A proline, followed by a phenylalanine and bracketed by two cysteines, marks this site on the N-terminal domain of a Coriobacteriales glutathione S-transferase. The binder is an antibody Fv, with its heavy chain (HC) and light chain (LC) each numbered sequentially. All structures and binding outcomes here come from computation, not experiment.

Target: MANFDDLKLYVLPGCPFCAKVDAFLDEHDIQIEHLDVTQGTNGDDLVRIGGKRQCPCLLIDGKPMYESGDIIDYLAGRIGADAPKHEGGGACHFVPGGGHVCD

Starting design: VH: EVQLVESGGGLIQPGGSLRLSCSASEFTFSKSWMTWVRQAPGKGLEWVSIIFNSGSTRYADSVKGRFSISRDDSRNTLYLQMNSLRAEDTAVYYCARASFSVSSRYGLDALDIWGQGTMVTVSS VL: QSALTQPPSASGSPGQSVTISCTGTRSDVGLGDGVSWYQQHPGKAPKLIISEVSKRPSGVPARFSGSKSGNRASLTVSGLQTEDEADYYCSSYDFNGLRYVFGTGTKVTVL

Folding the sequences together gives this model.
């Protein structure tokens, strides 16, 4: 099992773009800490670190990368695989109190 | 063969409770989003609830606070606990699996596998 | 939560074509590439016949086709056969509600 301790993934449950990243992770047996933005201070922490209330967001040594397509391309490059064909990426935006909009 | 089989339906009085089960076979249940969809006699399909692979849940407004969806990944089983049942909850209840594709823009695909349904009748 | 709008019925003779519309909003049909269609015969569970707007699962006849423009998706059943008499539902994932939404259903009659 490969070691990805430098990576953390912020997610919103039910976000299709987060599910897309998870599908890539599962296919390649990549284990990354997941931080659910609806739990604890995770949503506020993400805004402090990355500047946007937006998921998915991959932290790479604490530096934010938004957008599911970019995240998948990064992970493919990291493991030496060809980037999977995909029609782009997207994100879900969330608010305090549980509201959200996906693009 | 990939299958979903619902059970636990029956006749119950208003205010009563029932627990539905959905047994899954021949796919990786723990990685799937699972749904309950109901159909009142002679009516259309109505989404009831979803449980994501994370364990997080969402409910239709008409059942929120009364129904509870859950999953047991070790037993490949989806549940729907239905409390405070009303006559308007009378329906065939289907479980269904969502599928995903890395190649599509949104990753989300259709409800590709459905059970045969279990009938719940709420009547005095 | 709102249902997607479908005509309540459609009909055609054997060999003809029927087209069923499915009208939603930007947050479901408009944004999604996951519009799906289900066929349901009386007393049976729904069966997926179209996914991702226009894809046919293995075993679904080529006479079923789908398309989308804006907030409206369409299912066309060409070369109607008697076994195509059924109820048809569209569905999409609503990205605002993070939930599936079904259409109101269309009964197709083969005359």

Initially, HC Trp33 and Phe52 cover the target's Pro13–Gly14 loop, while CDR-H3 lies along the helix carrying Phe17, Ala19 and Lys20. CDR-L3 touches that proline, Pro16, and reaches His100 near the target's C-terminus.

## Candidate 1: HC S104F and L108G

These CDR-H3 substitutions are predicted to weaken binding. Phe104 keeps the backbone hydrogen bond to target Lys20 and adds packing there, but neighboring HC Arg105 loses its own bond to that lysine. Gly108 gives up a faint touch on target Pro16. The starting design remains the current lead.

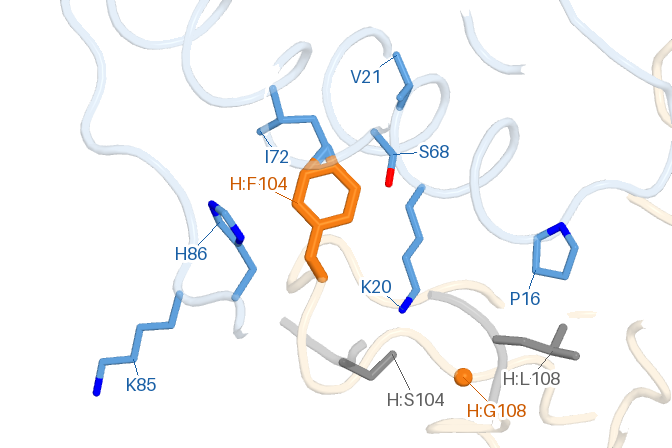
HC S104F and L108G near target Pro16 and Lys20, with old side chains gray, new ones orange and target residues blue. These views use one predicted model apiece and draw its polar contacts as dashes; a bond that most other predictions lack is treated as absent in the text.

## Candidate 2: HC S54G and LC N96H

This pair, in CDR-H2 and CDR-L3, is computed to be favorable and becomes the current lead. Gly54 drops a marginal contact with target Pro13, and His96 bonds to target His100 through the backbone, as asparagine did. The contacts offer no clear explanation.

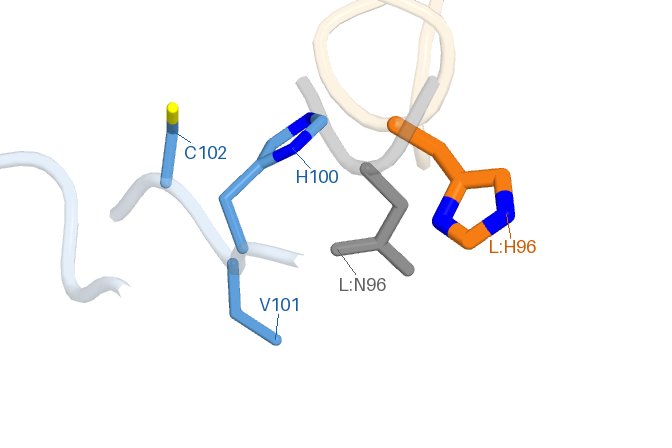
LC N96H beside target His100, Val101 and Cys102.

## Candidate 3: HC K31G and N53Q

With these CDR-H1 and CDR-H2 substitutions, the modelled interaction gets weaker. Gly31 has no side chain to replace lysine's packing and salt bridge with target Asp26. Gln53, longer than asparagine, loses the hydrogen bond to target Asp22. Either loss could matter.

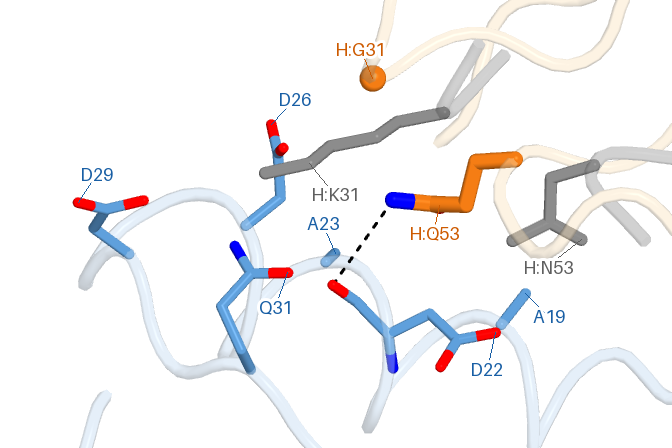
HC K31G and N53Q near target Asp22 and Asp26.

## Candidate 4: LC H96N and L98A

Restoring asparagine and trimming leucine in CDR-L3 is predicted to diminish binding. Position 96 loses its backbone bond to target His100, and Ala98 only grazes the Gly14 and His100 that leucine covered. The salt bridge from HC Lys31 also disappears.

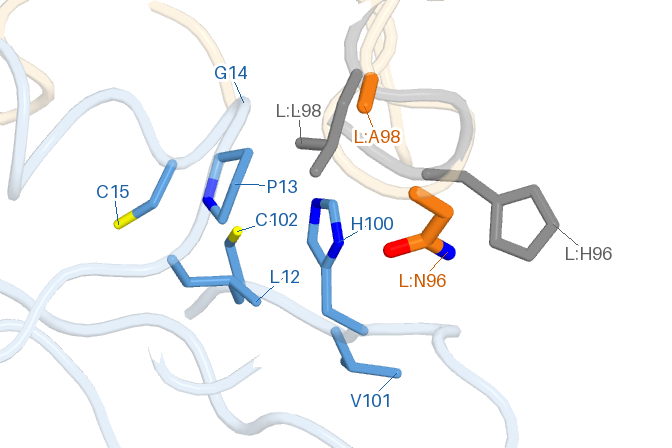
LC H96N and L98A near target Gly14 and His100.

## Candidate 5: HC K31M and A110G

Substitutions in CDR-H1 and CDR-H3 are predicted to boost binding greatly, and both enter the current lead. Met31 trades the salt bridge for packing against target Asp22 and Asp26, while HC Thr28 gains a hydrogen bond to Asp26. HC Trp33 and Val102 also pick up target Cys15 and Ile72, respectively.

Methionine's flexible, uncharged chain may fit this helix face well. Position 110 makes no lasting contact either way, but glycine could alter the loop, so the credit cannot be divided.

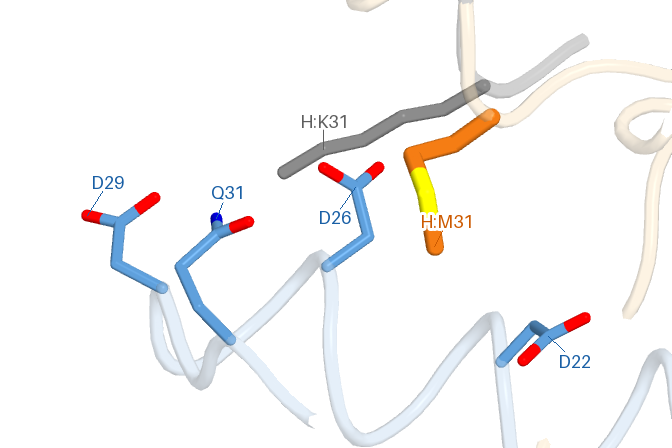
HC K31M beside target Asp22 and Asp26.

## Candidate 6: HC N53Q and S103G

This CDR-H2 and CDR-H3 combination is computed to be unfavorable. Gln53 rests against target Asp22 without asparagine's hydrogen bond. Gly103, like serine, only skims target Lys85 through Glu87, leaving the lost bond as the more visible suspect.

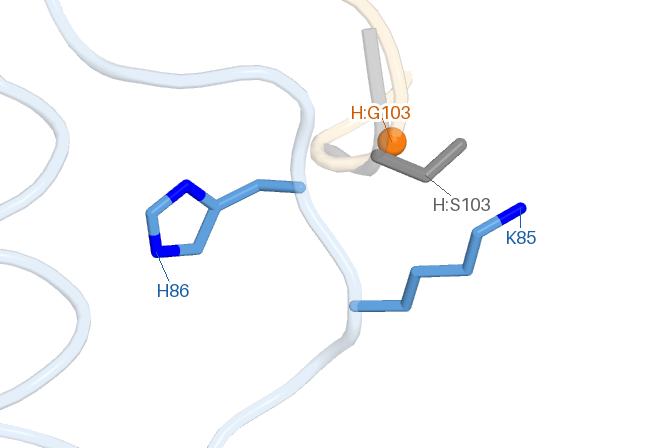
HC S103G near target Lys85 and His86.

## Candidate 7: HC N53H and S104Q

The modelled interaction weakens with this pair. His53 exchanges the Asp22 bond for packing on target His34, and HC Trp33 loses target Cys15. Gln104 preserves the backbone bond to target Lys20. Asparagine's short amide seems better matched to Asp22 than either replacement tried.

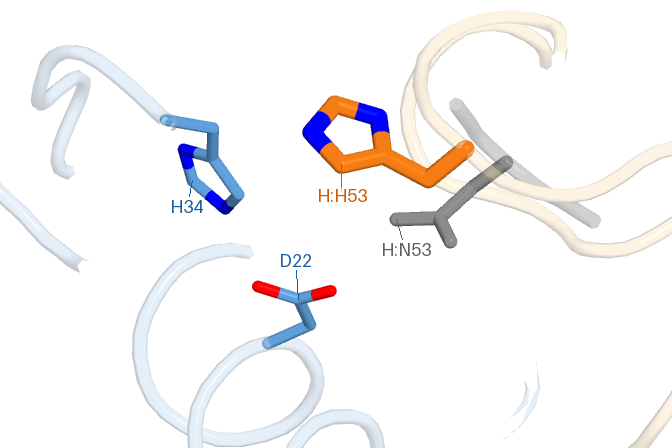
HC N53H with target Asp22 and His34.

## Candidate 8: HC F52D and R105S

These CDR-H2 and CDR-H3 substitutions are predicted to be very harmful. No reliable binding arrangement emerges, so the new contacts are unknown. Phe52 had covered target Pro13 and Gly14, a surface probably ill suited to a charged aspartate, and Arg105 had supplied a backbone bond to target Lys20.

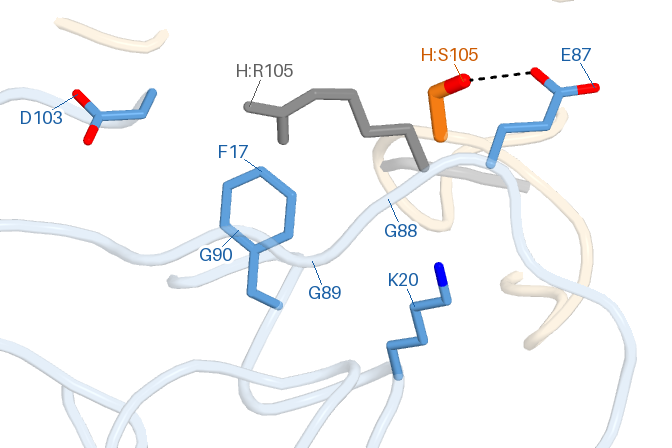
HC R105S near target Phe17, Lys20 and Asp103.

## Candidate 9: HC F100I and V102E

Changing these CDR-H3 residues is computed to be strongly unfavorable, leaving the Fv's placement uncertain. Phe100 had rested on target Ala19, and Val102 against Ala23, Phe24, Ile72 and Pro84. Burying glutamate in that nonpolar patch would plausibly be costly, though losing the ring may also contribute.

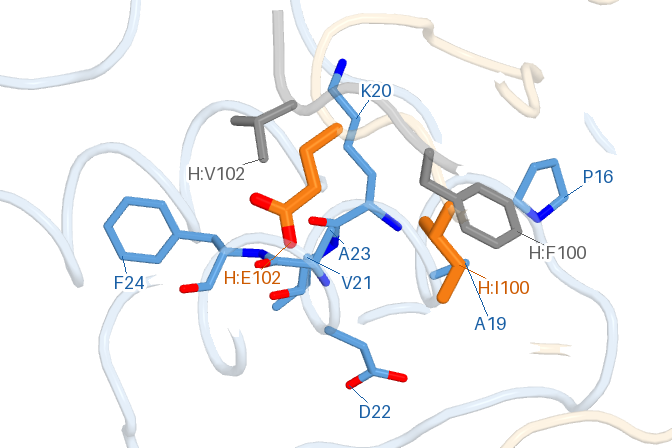
HC F100I and V102E, overlaid on the earlier pose, near target Ala19, Ala23 and Phe24.

## Candidate 10: HC Y106K and LC Y93F

Replacing these CDR-H3 and CDR-L3 tyrosines is predicted to weaken binding sharply. The Fv shifts, and neither new residue holds a contact. HC Tyr106 had packed on target Phe17 and bonded to Asp103's backbone. LC Tyr93 had bonded to target Gly14's backbone, presumably through the hydroxyl that phenylalanine lacks.

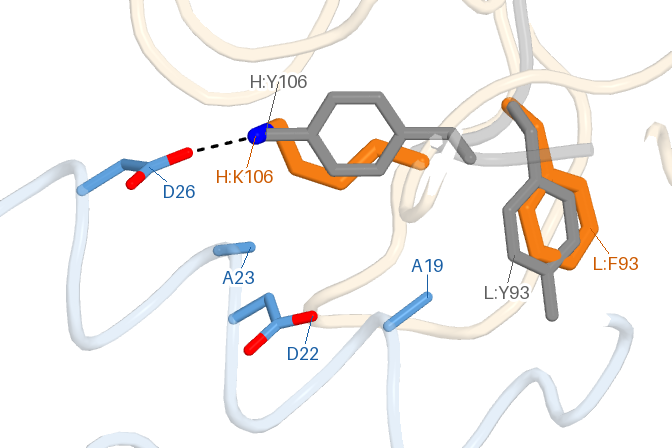
HC Y106K and LC Y93F, with the old binder overlaid on the new pose, near target Ala19, Asp22, Ala23 and Asp26.

## Candidate 11: HC T28Q and V102P

Here, with CDR-H1 and CDR-H3 altered, the modelled interaction gets much weaker. The binder moves, Gln28 loses threonine's bond to target Asp26, and Pro102 leaves the patch around target Phe24. Proline is nonpolar, but its constrained backbone may misshape the loop.

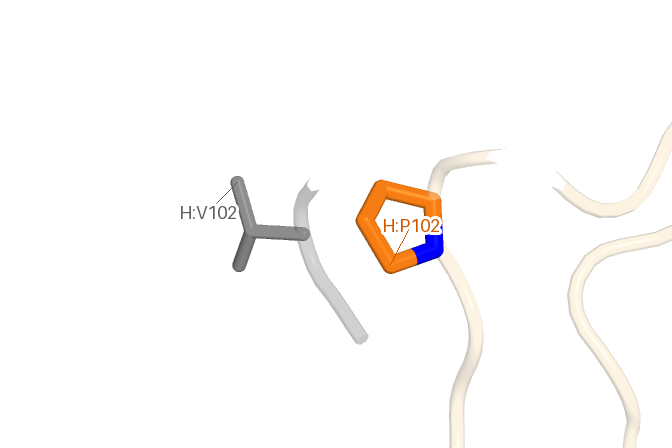
HC V102P, with the old binder overlaid on the new pose and no target residue close enough to draw.

## Candidate 12: HC L108F and LC L98A

This CDR-H3 and CDR-L3 pairing is predicted to be helpful and becomes the current lead. Both positions actually lose contact: Phe108 leaves target Pro16, and Ala98 retreats from Gly14 and His100. HC Val102 also loses target Ala23 and Ile72.

The gains lie elsewhere. HC Phe100 now packs on Pro16, LC His96 packs on target Cys102 and bonds to its backbone, and LC Asp33 no longer sits near the like-charged target Glu87. L98A also appeared in candidate 4, so its effect may depend on its partners.

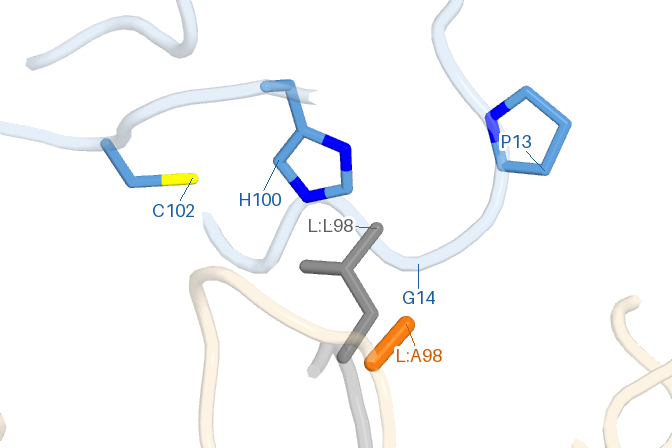
LC L98A near target Gly14, His100 and Cys102.

## Candidate 13: HC F52E and V102F

The pair is predicted to diminish binding substantially. Glu52 keeps target Pro13 and bonds to Gly14's backbone, but LC Tyr93 loses its bond there. Phe102 retains target Phe24 and Pro84, swapping Lys20 for Ala23 and Glu27. HC Trp33 and Tyr106 lose target Cys15 and Pro16, respectively, suggesting that the new charge or bulk unsettles the central packing.

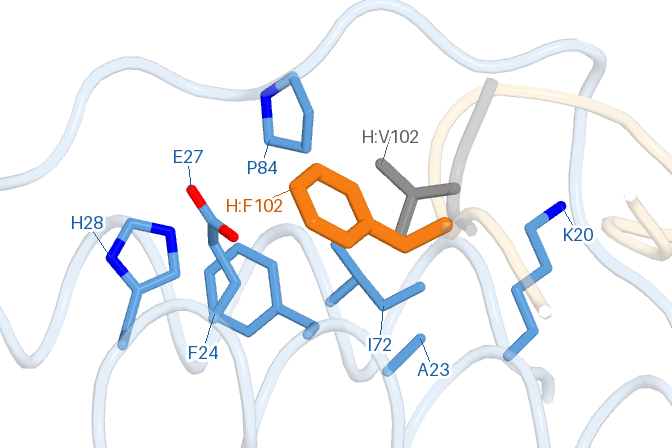
HC V102F among target Lys20, Ala23, Phe24, Glu27 and Pro84.

## Candidate 14: HC S56M and R105D

These CDR-H2 and CDR-H3 substitutions are computed to be highly unfavorable, with no dependable pose. Ser56 had touched target Pro13, while Arg105 had bonded to Lys20 and Asp103. Aspartate might be repelled by target Glu87 and Asp103, though methionine's added bulk could also be responsible.

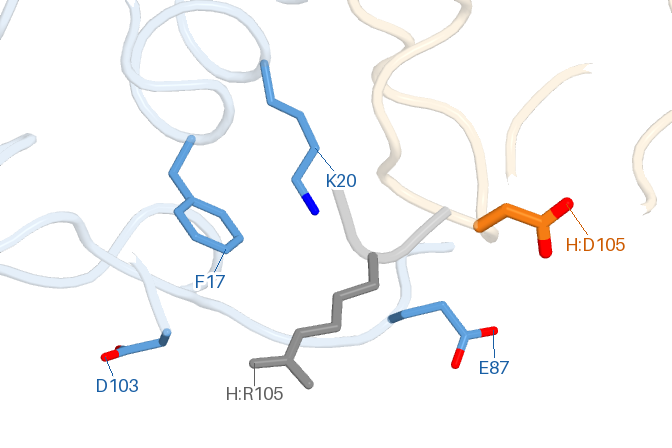
HC R105D, overlaid on the earlier pose, near target Lys20, Glu87 and Asp103.

## Candidate 15: HC S104I and Y106V

Branched side chains at these CDR-H3 positions are predicted to weaken binding severely, and the docking is unresolved. Ser104 had made a backbone bond to target Lys20. Valine probably cannot reproduce tyrosine's reach across target Pro16 and Phe17 to the Asp103 backbone.

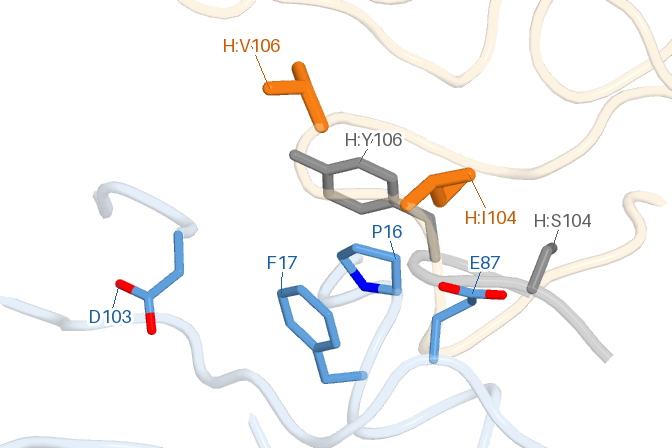
HC S104I and Y106V, overlaid on the earlier pose, near target Pro16, Phe17 and Asp103.

## Candidate 16: HC T28I and S103A

Removing these CDR-H1 and CDR-H3 hydroxyls makes the modelled interaction far weaker. Ile28 packs on target Asp26 but cannot offer threonine's hydrogen bond, and Ala103 stays peripheral, near target Lys85. HC Val102 regains target Ile72, while LC His96 loses its packing on Cys102. These modest changes only partly explain so large a drop.

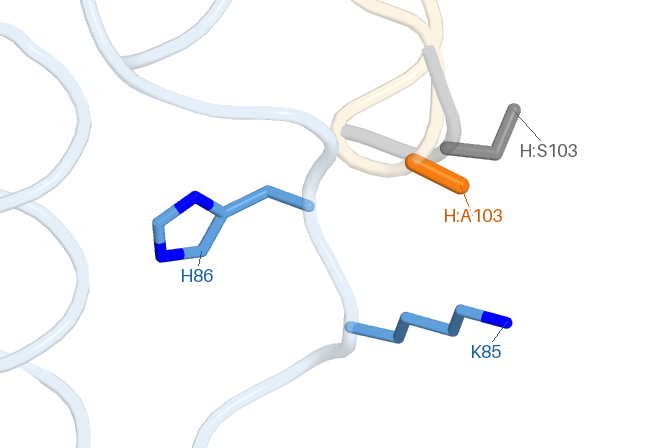
HC S103A near target Lys85 and His86.

## What the predictions favor

Candidate 12 is the best design, with a confidently modelled interface and predicted binding far stronger than at the start. It carries HC K31M, S54G, L108F and A110G, plus LC N96H and L98A.

Final design: VH: EVQLVESGGGLIQPGGSLRLSCSASEFTFSMSWMTWVRQAPGKGLEWVSIIFNGGSTRYADSVKGRFSISRDDSRNTLYLQMNSLRAEDTAVYYCARASFSVSSRYGFDGLDIWGQGTMVTVSS VL: QSALTQPPSASGSPGQSVTISCTGTRSDVGLGDGVSWYQQHPGKAPKLIISEVSKRPSGVPARFSGSKSGNRASLTVSGLQTEDEADYYCSSYDFHGARYVFGTGTKVTVL

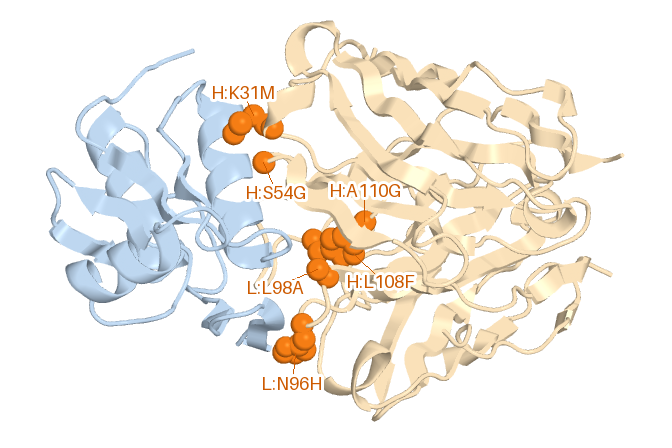
The final complex, with the target pale blue, the binder pale orange and side chains that differ from the start as orange spheres.

Substitutions came in pairs, so individual preferences remain inferences. The predictions favor aromatic cover from target Pro13 to Ala19, supplied by HC Trp33, Phe52, Phe100 and Tyr106, with LC Tyr93 bonding to Gly14. The patch around target Phe24 suits a compact nonpolar residue such as HC Val102.

Target Asp22 and Asp26 favor short hydrogen-bonding partners, HC Asn53 and Thr28, with Met31 packed alongside. HC Ser104 and Arg105 hold target Lys20 through backbone bonds, while LC Phe95 and His96 engage His100 through Cys102.

The predictions discourage acids at HC 52, 102 and 105, proline or a bulky ring at HC 102, larger residues at HC 104, and loss of the contacting tyrosines or the hydrogen bonds from HC 28 and 53.